Swap-by-swap analysis of a nanobody against a bacterial anti-sigma factor antagonist

Target, the anti-sigma factor antagonist: MQTKDNVQHTEHGPFSYKVLDKSAKDASGKDVNYSEVAVTGKLEFLSGSELEKNFCDIIELKSDRLVVNLKDVSFINSLGLNFLLNEYEKCQKKNIKFFISNTGSYVMKVFTITRLDTIFKLLKDGSECVGNS

Starting nanobody (VHH): EVQLVESGGGLVQAGGSLRLSCVASGISIKGAVMAWYRQPPGNERDWVATILRRVTLYADSVKGRFTVSRDNAKNTLYLQMNSLEPEDTATYYCWDILRDIWGQGTLVTVSS

The two are predicted to dock like this:
């Protein structure tokens, strides 16, 4: 069971992240839970440094939605892109809906030129993961 | 010096096949986000395919006919082109997207 008070904050290389339990109302007005991972910094990896687990491995039993919030991410390299793809694939295997939110202009440009925008569900705000918005 | 060099282009009859190579030197393409583009005569460069580590994306016009692969030991990206059509006539380029390095291109001419 997760609540908003079970925030996990860790640091990895040139970025850090927090895990947040959130909810938002769907189109019918029902509260729907989702997990958010808010990433800060540069989503890049040095040789030999990786997150211990995929984000979707840390989601508890109450949510089938994961939002990776990139609002405070200023840079991404090839290893960072591969990390996001690994997260996407892992969530697909676990039947967890995977979303990316709040992408800044540089990272959005990278997603566009690599065509990852055709794979990732990109949201302006994480609450949109629960419905038509 | 860093470069990408395409080869394998030539003249082929419609329905035929060609395999293009893109050999990288000065950099490793292992895990790199790479693409194939083509420029038909008198037209802009058109996207053909993108390869990420485990995902390959194709333009609708080439799906099922073209296949991208990567040989890390040879530091080479390949484009296998089958069931070629006259509309596939173009100069084909490989691109290391995040390093922004293009090859010089190799011409493919498909005769009817």
């Amino acid at each position: 069971m997760q609540t908003k008070d079970n925030v996990q904050h860790t640091e990895h290389g040139p970025f850090s992240y927090k895990v947040l339990d959130k909810s938002a109302k769907d189109a019918s007005g029902k509260d729907v839970n989702y997990s958010e991972v808010a990433v800060t910094g540069k989503l890049e990896f040095l040789s030999g440094s990786e997150l211990e687990k995929n984000f979707c491995d840390i989601i508890e039993l109450k949510s089938d939605r994961l939002v990776v919030n990139l609002k405070d991410v200023s840079f991404i390299n090839s290893l960072g892109l591969n990390f996001l793809l690994n997260e996407y694939e892992k969530c697909q295997k676990k039947n967890i809906k995977f979303f990316i939110s709040n992408t800044g202009s540089y990272v959005m440009k990278v997603f566009t030129i690599t065509r990852l925008d055709t794979i990732f569900k990109l949201l302006k705000d994480g609450s949109e993961c629960v419905g038509n918005s | 010096e860093v470069q990408l060099v395409e080869s394998g282009g030539g003249l082929v009859q419609a329905g035929g096949s060609l395999r293009l190579s893109c050999v990288a030197s000065g950099i490793s393409i292992k895990g790199a986000v790479m693409a194939w583009y083509r420029q038909p005569p008198g037209n802009e460069r058109d996207w053909v395919a993108t390869i990420l580590r485990r995902v390959t994306l194709y333009a609708d016009s080439v799906k099922g006919r073209f296949t991208v692969s990567r040989d890390n030991a040879k530091n080479t990206l390949y484009l296998q082109m089958n069931s070629l059509e006259p509309e596939d006539t173009a100069t084909y380029y490989c691109w290391d997207i995040l390093r922004d390095i293009w090859g010089q291109g190799t011409l493919v001419t498909v005769s009817s």

The site was a mostly helical surface that mixed hydrophobic and polar side chains. The nanobody's CDR2 lay against target N82, L85, N86 and E89 and reached across to T114, R115, L116 and I119, while CDR3 met target N77, S78, V110, I113 and T114. Binder V33 in CDR1 rested on target T114, and framework W47 on target R115. Numbering is sequential along each chain and follows no antibody scheme. All structures and outcomes here were computed, so they describe how good an interface looked in prediction and were not checked by experiment.

Round 1 made the CDR2 swap R54Y, and predicted binding was essentially unchanged. The arginine had formed a hydrogen bond with target N86 and a salt bridge with E89, whereas the tyrosine leaned on target N82. Either the new packing offset the lost polar pairings or they had contributed little. The starting design remained the baseline.

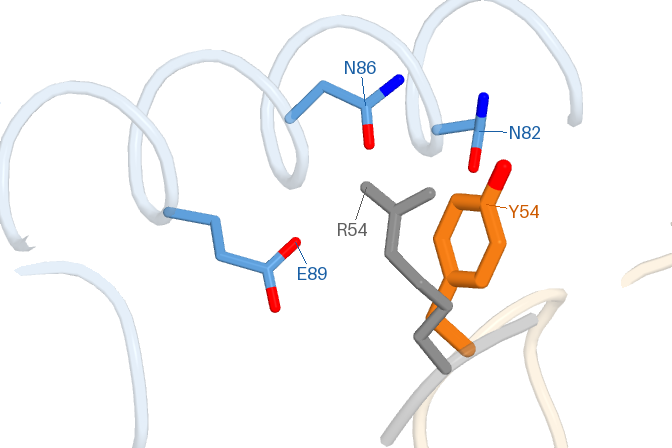
R54Y beside target N82, N86 and E89, with the old side chain in gray, the new one in orange and target residues in blue. Only one of the repeated predictions is pictured each time, with dashes for its possible hydrogen bonds; some don't hold up in repeat predictions, and the text doesn't count them.

L98Q, in CDR3, was predicted to be damaging in round 2. The leucine had nestled against target N77, S78 and V110. The glutamine variant could not be placed reliably, so its contacts are unknown, but a polar amide may be a poor substitute for hydrocarbon next to V110. Leucine stayed.

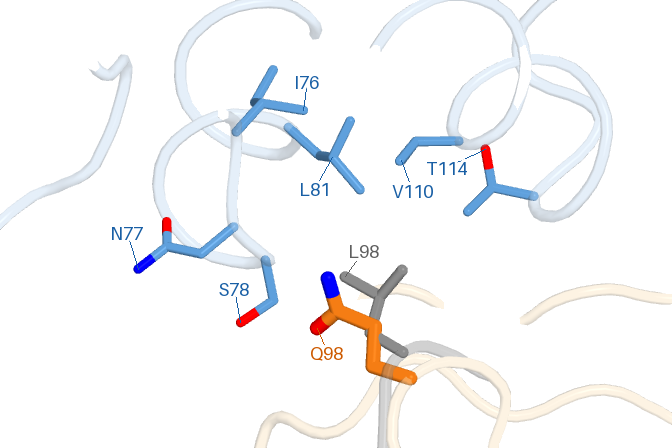
L98Q with target N77, S78, L81 and V110.

In round 3, V33L in CDR1 came out behind in the prediction. Valine had sat against target T114, and the leucine version gave no trustworthy arrangement of the complex. The longer side chain may have needed more room than this spot offered, and it was dropped.

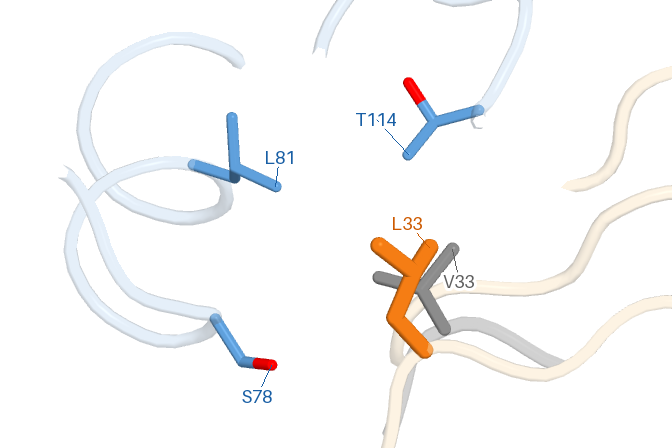
V33L with target S78, L81 and T114.

Round 4 tried I97Y in CDR3, and predicted binding was reduced. Isoleucine had covered target I113 and T114, while tyrosine left the binding mode uncertain. A large ring with a polar tip plausibly fitted that surface less well than a compact branched side chain. The baseline held.

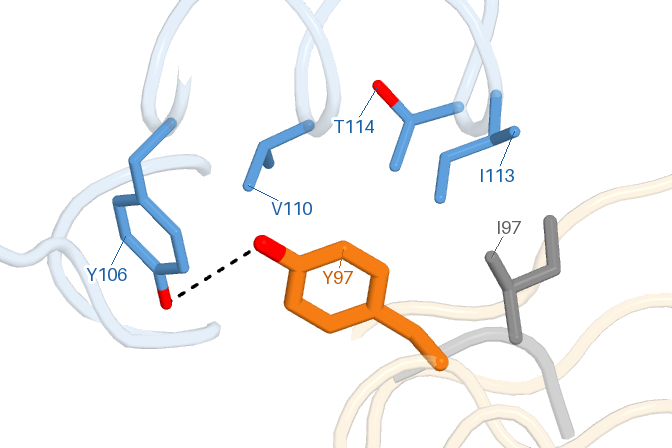
I97Y with target Y106, V110, I113 and T114.

I97M followed in round 5 and was predicted to be deleterious. No dependable model emerged to show what replaced the packing on target I113 and T114. Methionine is also nonpolar, which suggested that hydrophobicity alone was not enough here, and isoleucine was kept.

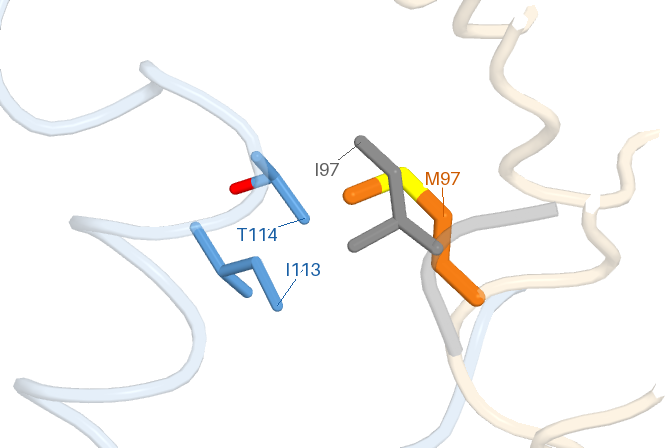
I97M with target I113 and T114.

With R53N in CDR2, round 6 saw predicted binding greatly improved. Both the arginine and the asparagine lay against target N82, so the contacts did not explain the gain. One possibility is that a long, flexible, charged side chain was costly to accommodate against this helix. R53N became part of the baseline.

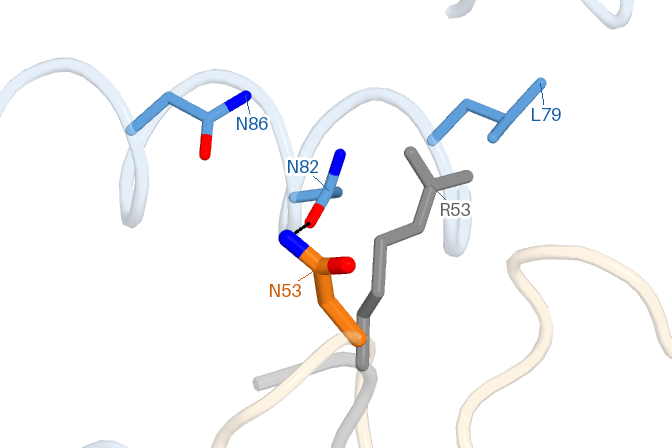
R53N with target L79, N82 and N86.

Round 7 introduced V55W, also in CDR2, which was predicted to stabilize the complex. Valine had reached only target L85, but tryptophan spread over L85, Y88, E89 and I119. Its broad ring probably buried nonpolar surface that valine was too short to cover. The swap was carried forward, making the baseline R53N+V55W.

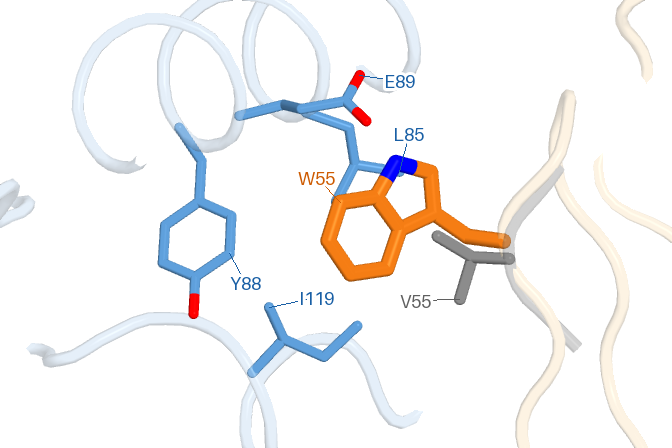
V55W with target L85, Y88, E89 and I119.

G31T, the CDR1 swap in round 8, was predicted to be neutral. Glycine had only grazed target S78, while threonine made a backbone hydrogen bond to it and rested on target L79. Meanwhile, binder V33 exchanged its own backbone hydrogen bond to S78 for simple packing. The gains and the loss may have cancelled, and G31 was retained.

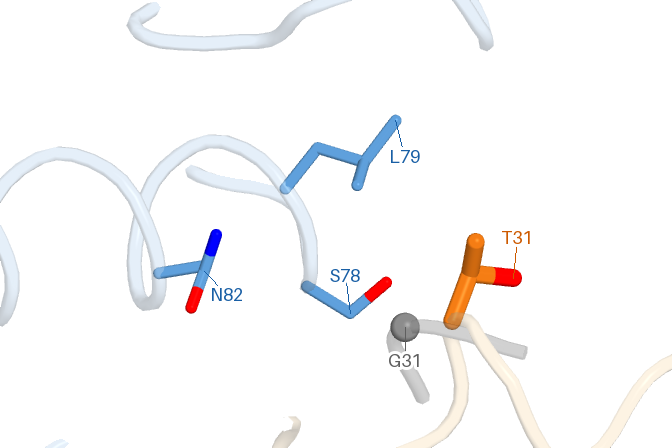
G31T with target S78, L79 and N82.

In round 9, V33Y was predicted to destabilize the complex. Valine had offered a backbone hydrogen bond to target S78 and packing on T114. Tyrosine touched target L81, N82 and T114 and hydrogen-bonded to both the side chain and the backbone of N82. However, binder L98 lost target N77 and V110, and binder L52 shifted from target L81 to L116. As with leucine, extra bulk seemed unwelcome, here apparently at the neighbours' expense, so valine stayed.

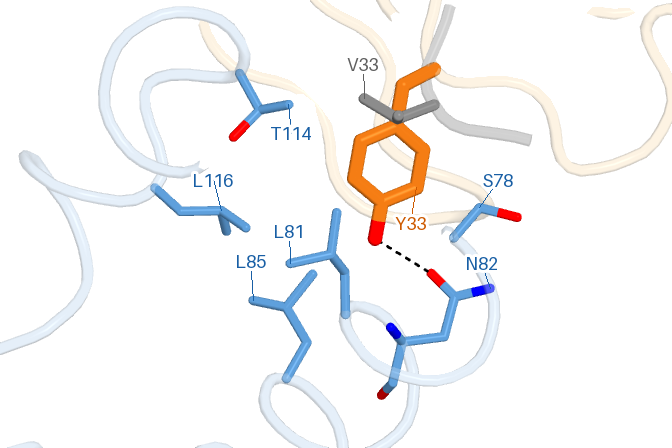
V33Y with target S78, L81, N82, T114 and L116.

Round 10 tested I97L, which came out far behind in the prediction. Leucine met the same target residues as isoleucine, I113 and T114, and binder V33 added packing on target S78, so the contacts did not account for the drop. Together with the tyrosine and methionine results, this hinted that isoleucine's shape, branched close to the backbone, mattered. The swap was discarded.

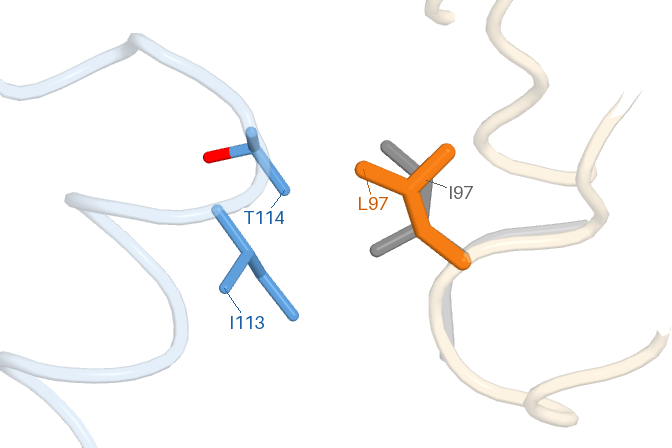
I97L with target I113 and T114.

L52M in CDR2 reduced predicted binding in round 11. In this baseline, leucine lay on target L81 and L85, while methionine kept L85 and traded L81 for L116. The longer, more flexible chain may have been awkward to fit among those leucines, and it was not adopted.

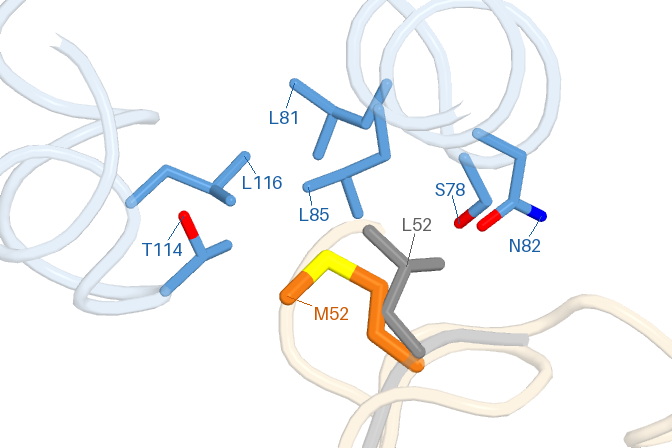
L52M with target L81, L85 and L116.

Round 12 restored the original arginine with N53R, and this was predicted to be damaging. Like asparagine, arginine contacted target N82, and it added a hydrogen bond to N86, but binder V33 lost its backbone hydrogen bond to target S78. That agreed with the idea that arginine was hard to accommodate here, even when it found a partner. N53 remained.

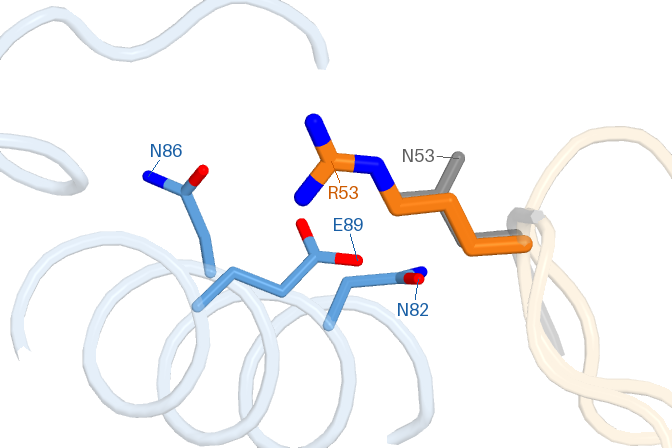
N53R with target N82, N86 and E89.

N53G, in round 13, was predicted to be tolerated. Glycine hardly reached target N82, where asparagine had packed. Since deleting the side chain made so little difference, the earlier gain at this position probably owed more to removing arginine than to anything asparagine supplied. The baseline kept asparagine.

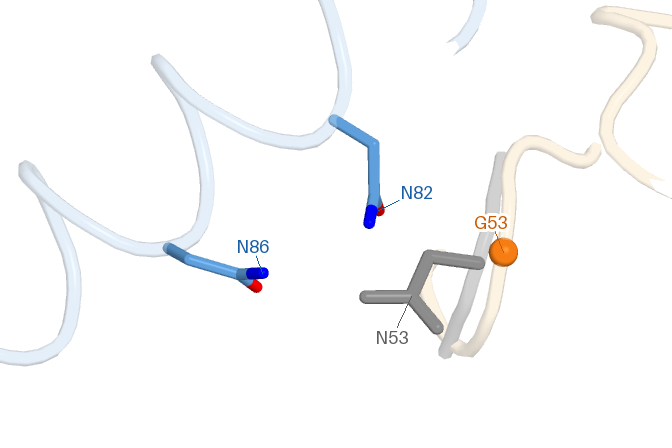
N53G with target N82 and N86.

Round 14 brought W55S, and predicted binding was sharply reduced. Serine hydrogen-bonded to target E89 but gave up the ring's coverage of L85, Y88, E89 and I119, and binder R54 lost its salt bridge to E89. New contacts from binder V33, L52 and N53 to target S78, L116 and N82, respectively, did not compensate. With valine also behind tryptophan, broad packing looked like the requirement here, and W55 stayed.

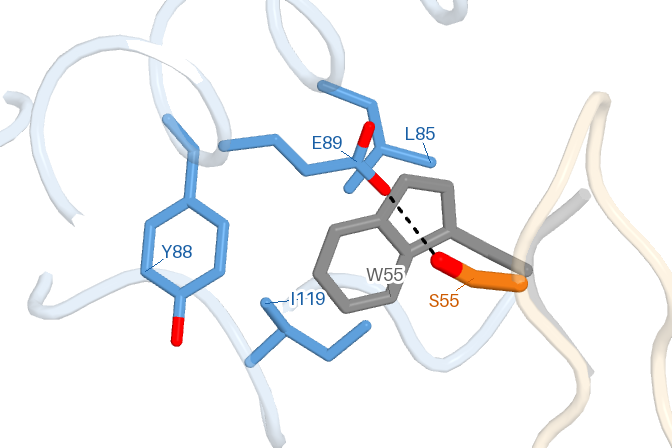
W55S with target L85, Y88, E89 and I119.

The CDR1 swap A32L left predicted binding about the same in round 15. Alanine and leucine both merely brushed target S78, suggesting that the added bulk lay mostly outside the interface. It was not carried forward.

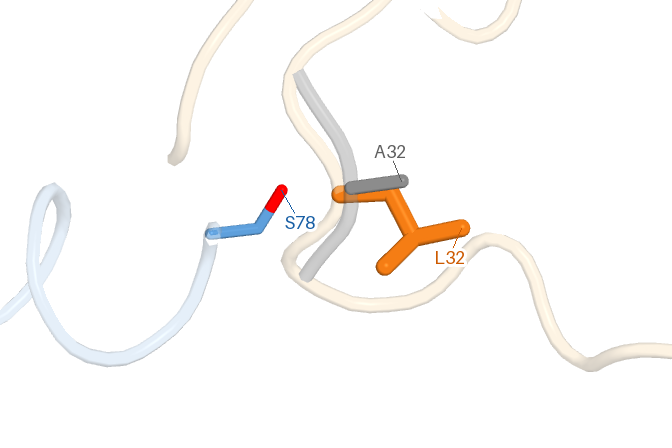
A32L with target S78.

In round 16, L52A was predicted to be beneficial. Leucine had pressed on target L81 and L85, whereas alanine only skimmed N82, L85 and L116. The gains appeared elsewhere, as binder W55 formed a hydrogen bond to target E89 and binder L98 reached target L81. Given that methionine had fallen behind, a reasonable inference is that a small residue here let the surrounding loops settle better. The baseline became L52A+R53N+V55W.

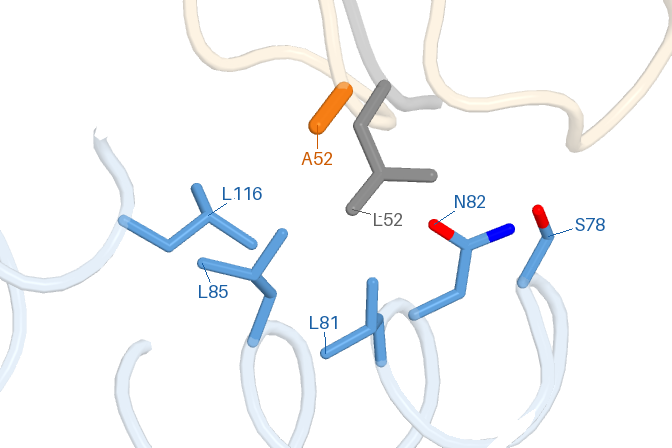
L52A with target L81, N82, L85 and L116.

Round 17 examined L98M, which was predicted to be neutral. Methionine reproduced leucine's contacts with target N77, S78, L81 and V110, although binder I97 slipped off target I113. Set beside the glutamine result, this suggested that nonpolar character mattered more than exact shape at position 98. Leucine was retained.

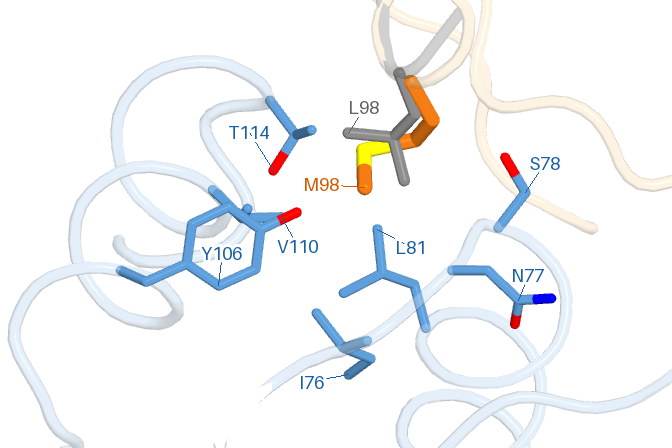
L98M with target N77, S78, L81 and V110.

L57I in CDR2 came out level in the prediction in round 18. Both isomers rested against target R115 and I119, so this part of the site appeared indifferent to where the side chain branched. The baseline did not change.

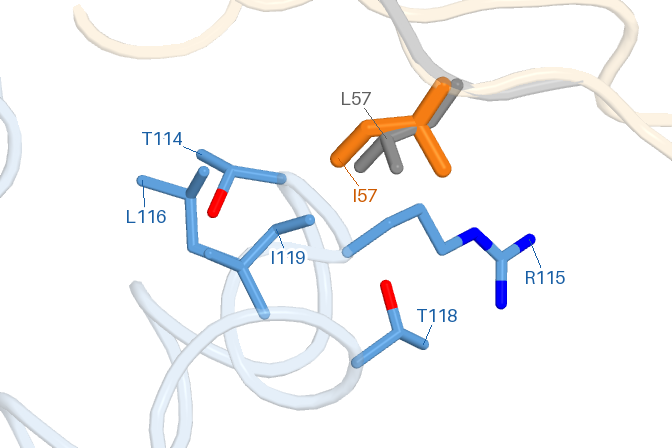
L57I with target R115 and I119.

The best design overall was L52A+R53N+V55W, with all its swaps in CDR2. It had a confidently modelled interface and came out far ahead of the start in the prediction.

Its sequence: EVQLVESGGGLVQAGGSLRLSCVASGISIKGAVMAWYRQPPGNERDWVATIANRWTLYADSVKGRFTVSRDNAKNTLYLQMNSLEPEDTATYYCWDILRDIWGQGTLVTVSS

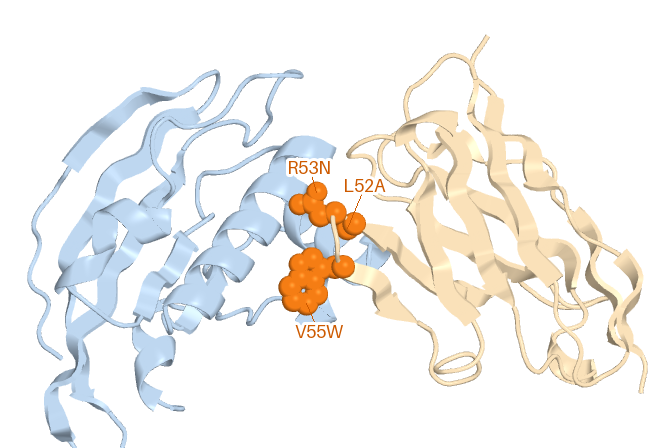
The whole final complex, with the target in pale blue, the binder in pale orange and the side chains from L52A+R53N+V55W as orange spheres.

For this target, the predictions favored well-fitted hydrophobic packing at binder positions 55, 97 and 98. Position 55 did best with tryptophan spanning target L85, Y88, E89 and I119. Position 97 preferred isoleucine on target I113 and T114 over every alternative tried. Position 98 accepted leucine or methionine against target N77, S78, L81 and V110.

Around those anchors, the predictions favored compact binder residues: valine at 33, alanine at 52, and asparagine or glycine at 53. Position 57 took leucine or isoleucine, and 31, 32 and 54 each tolerated the one swap tried. In the final model, binder W47 and W95 packed against target R115 and I113, respectively, and binder T50 hydrogen-bonded to the backbone of target T114, but none of these was varied.

The choices to avoid, going by the predictions, were bulky or long side chains at 33 and 52, arginine at 53, a small residue at 55, a polar one such as glutamine at 98, and even the conservative leucine at 97. Extra hydrogen bonds did not rescue swaps that cost packing or disturbed their neighbours.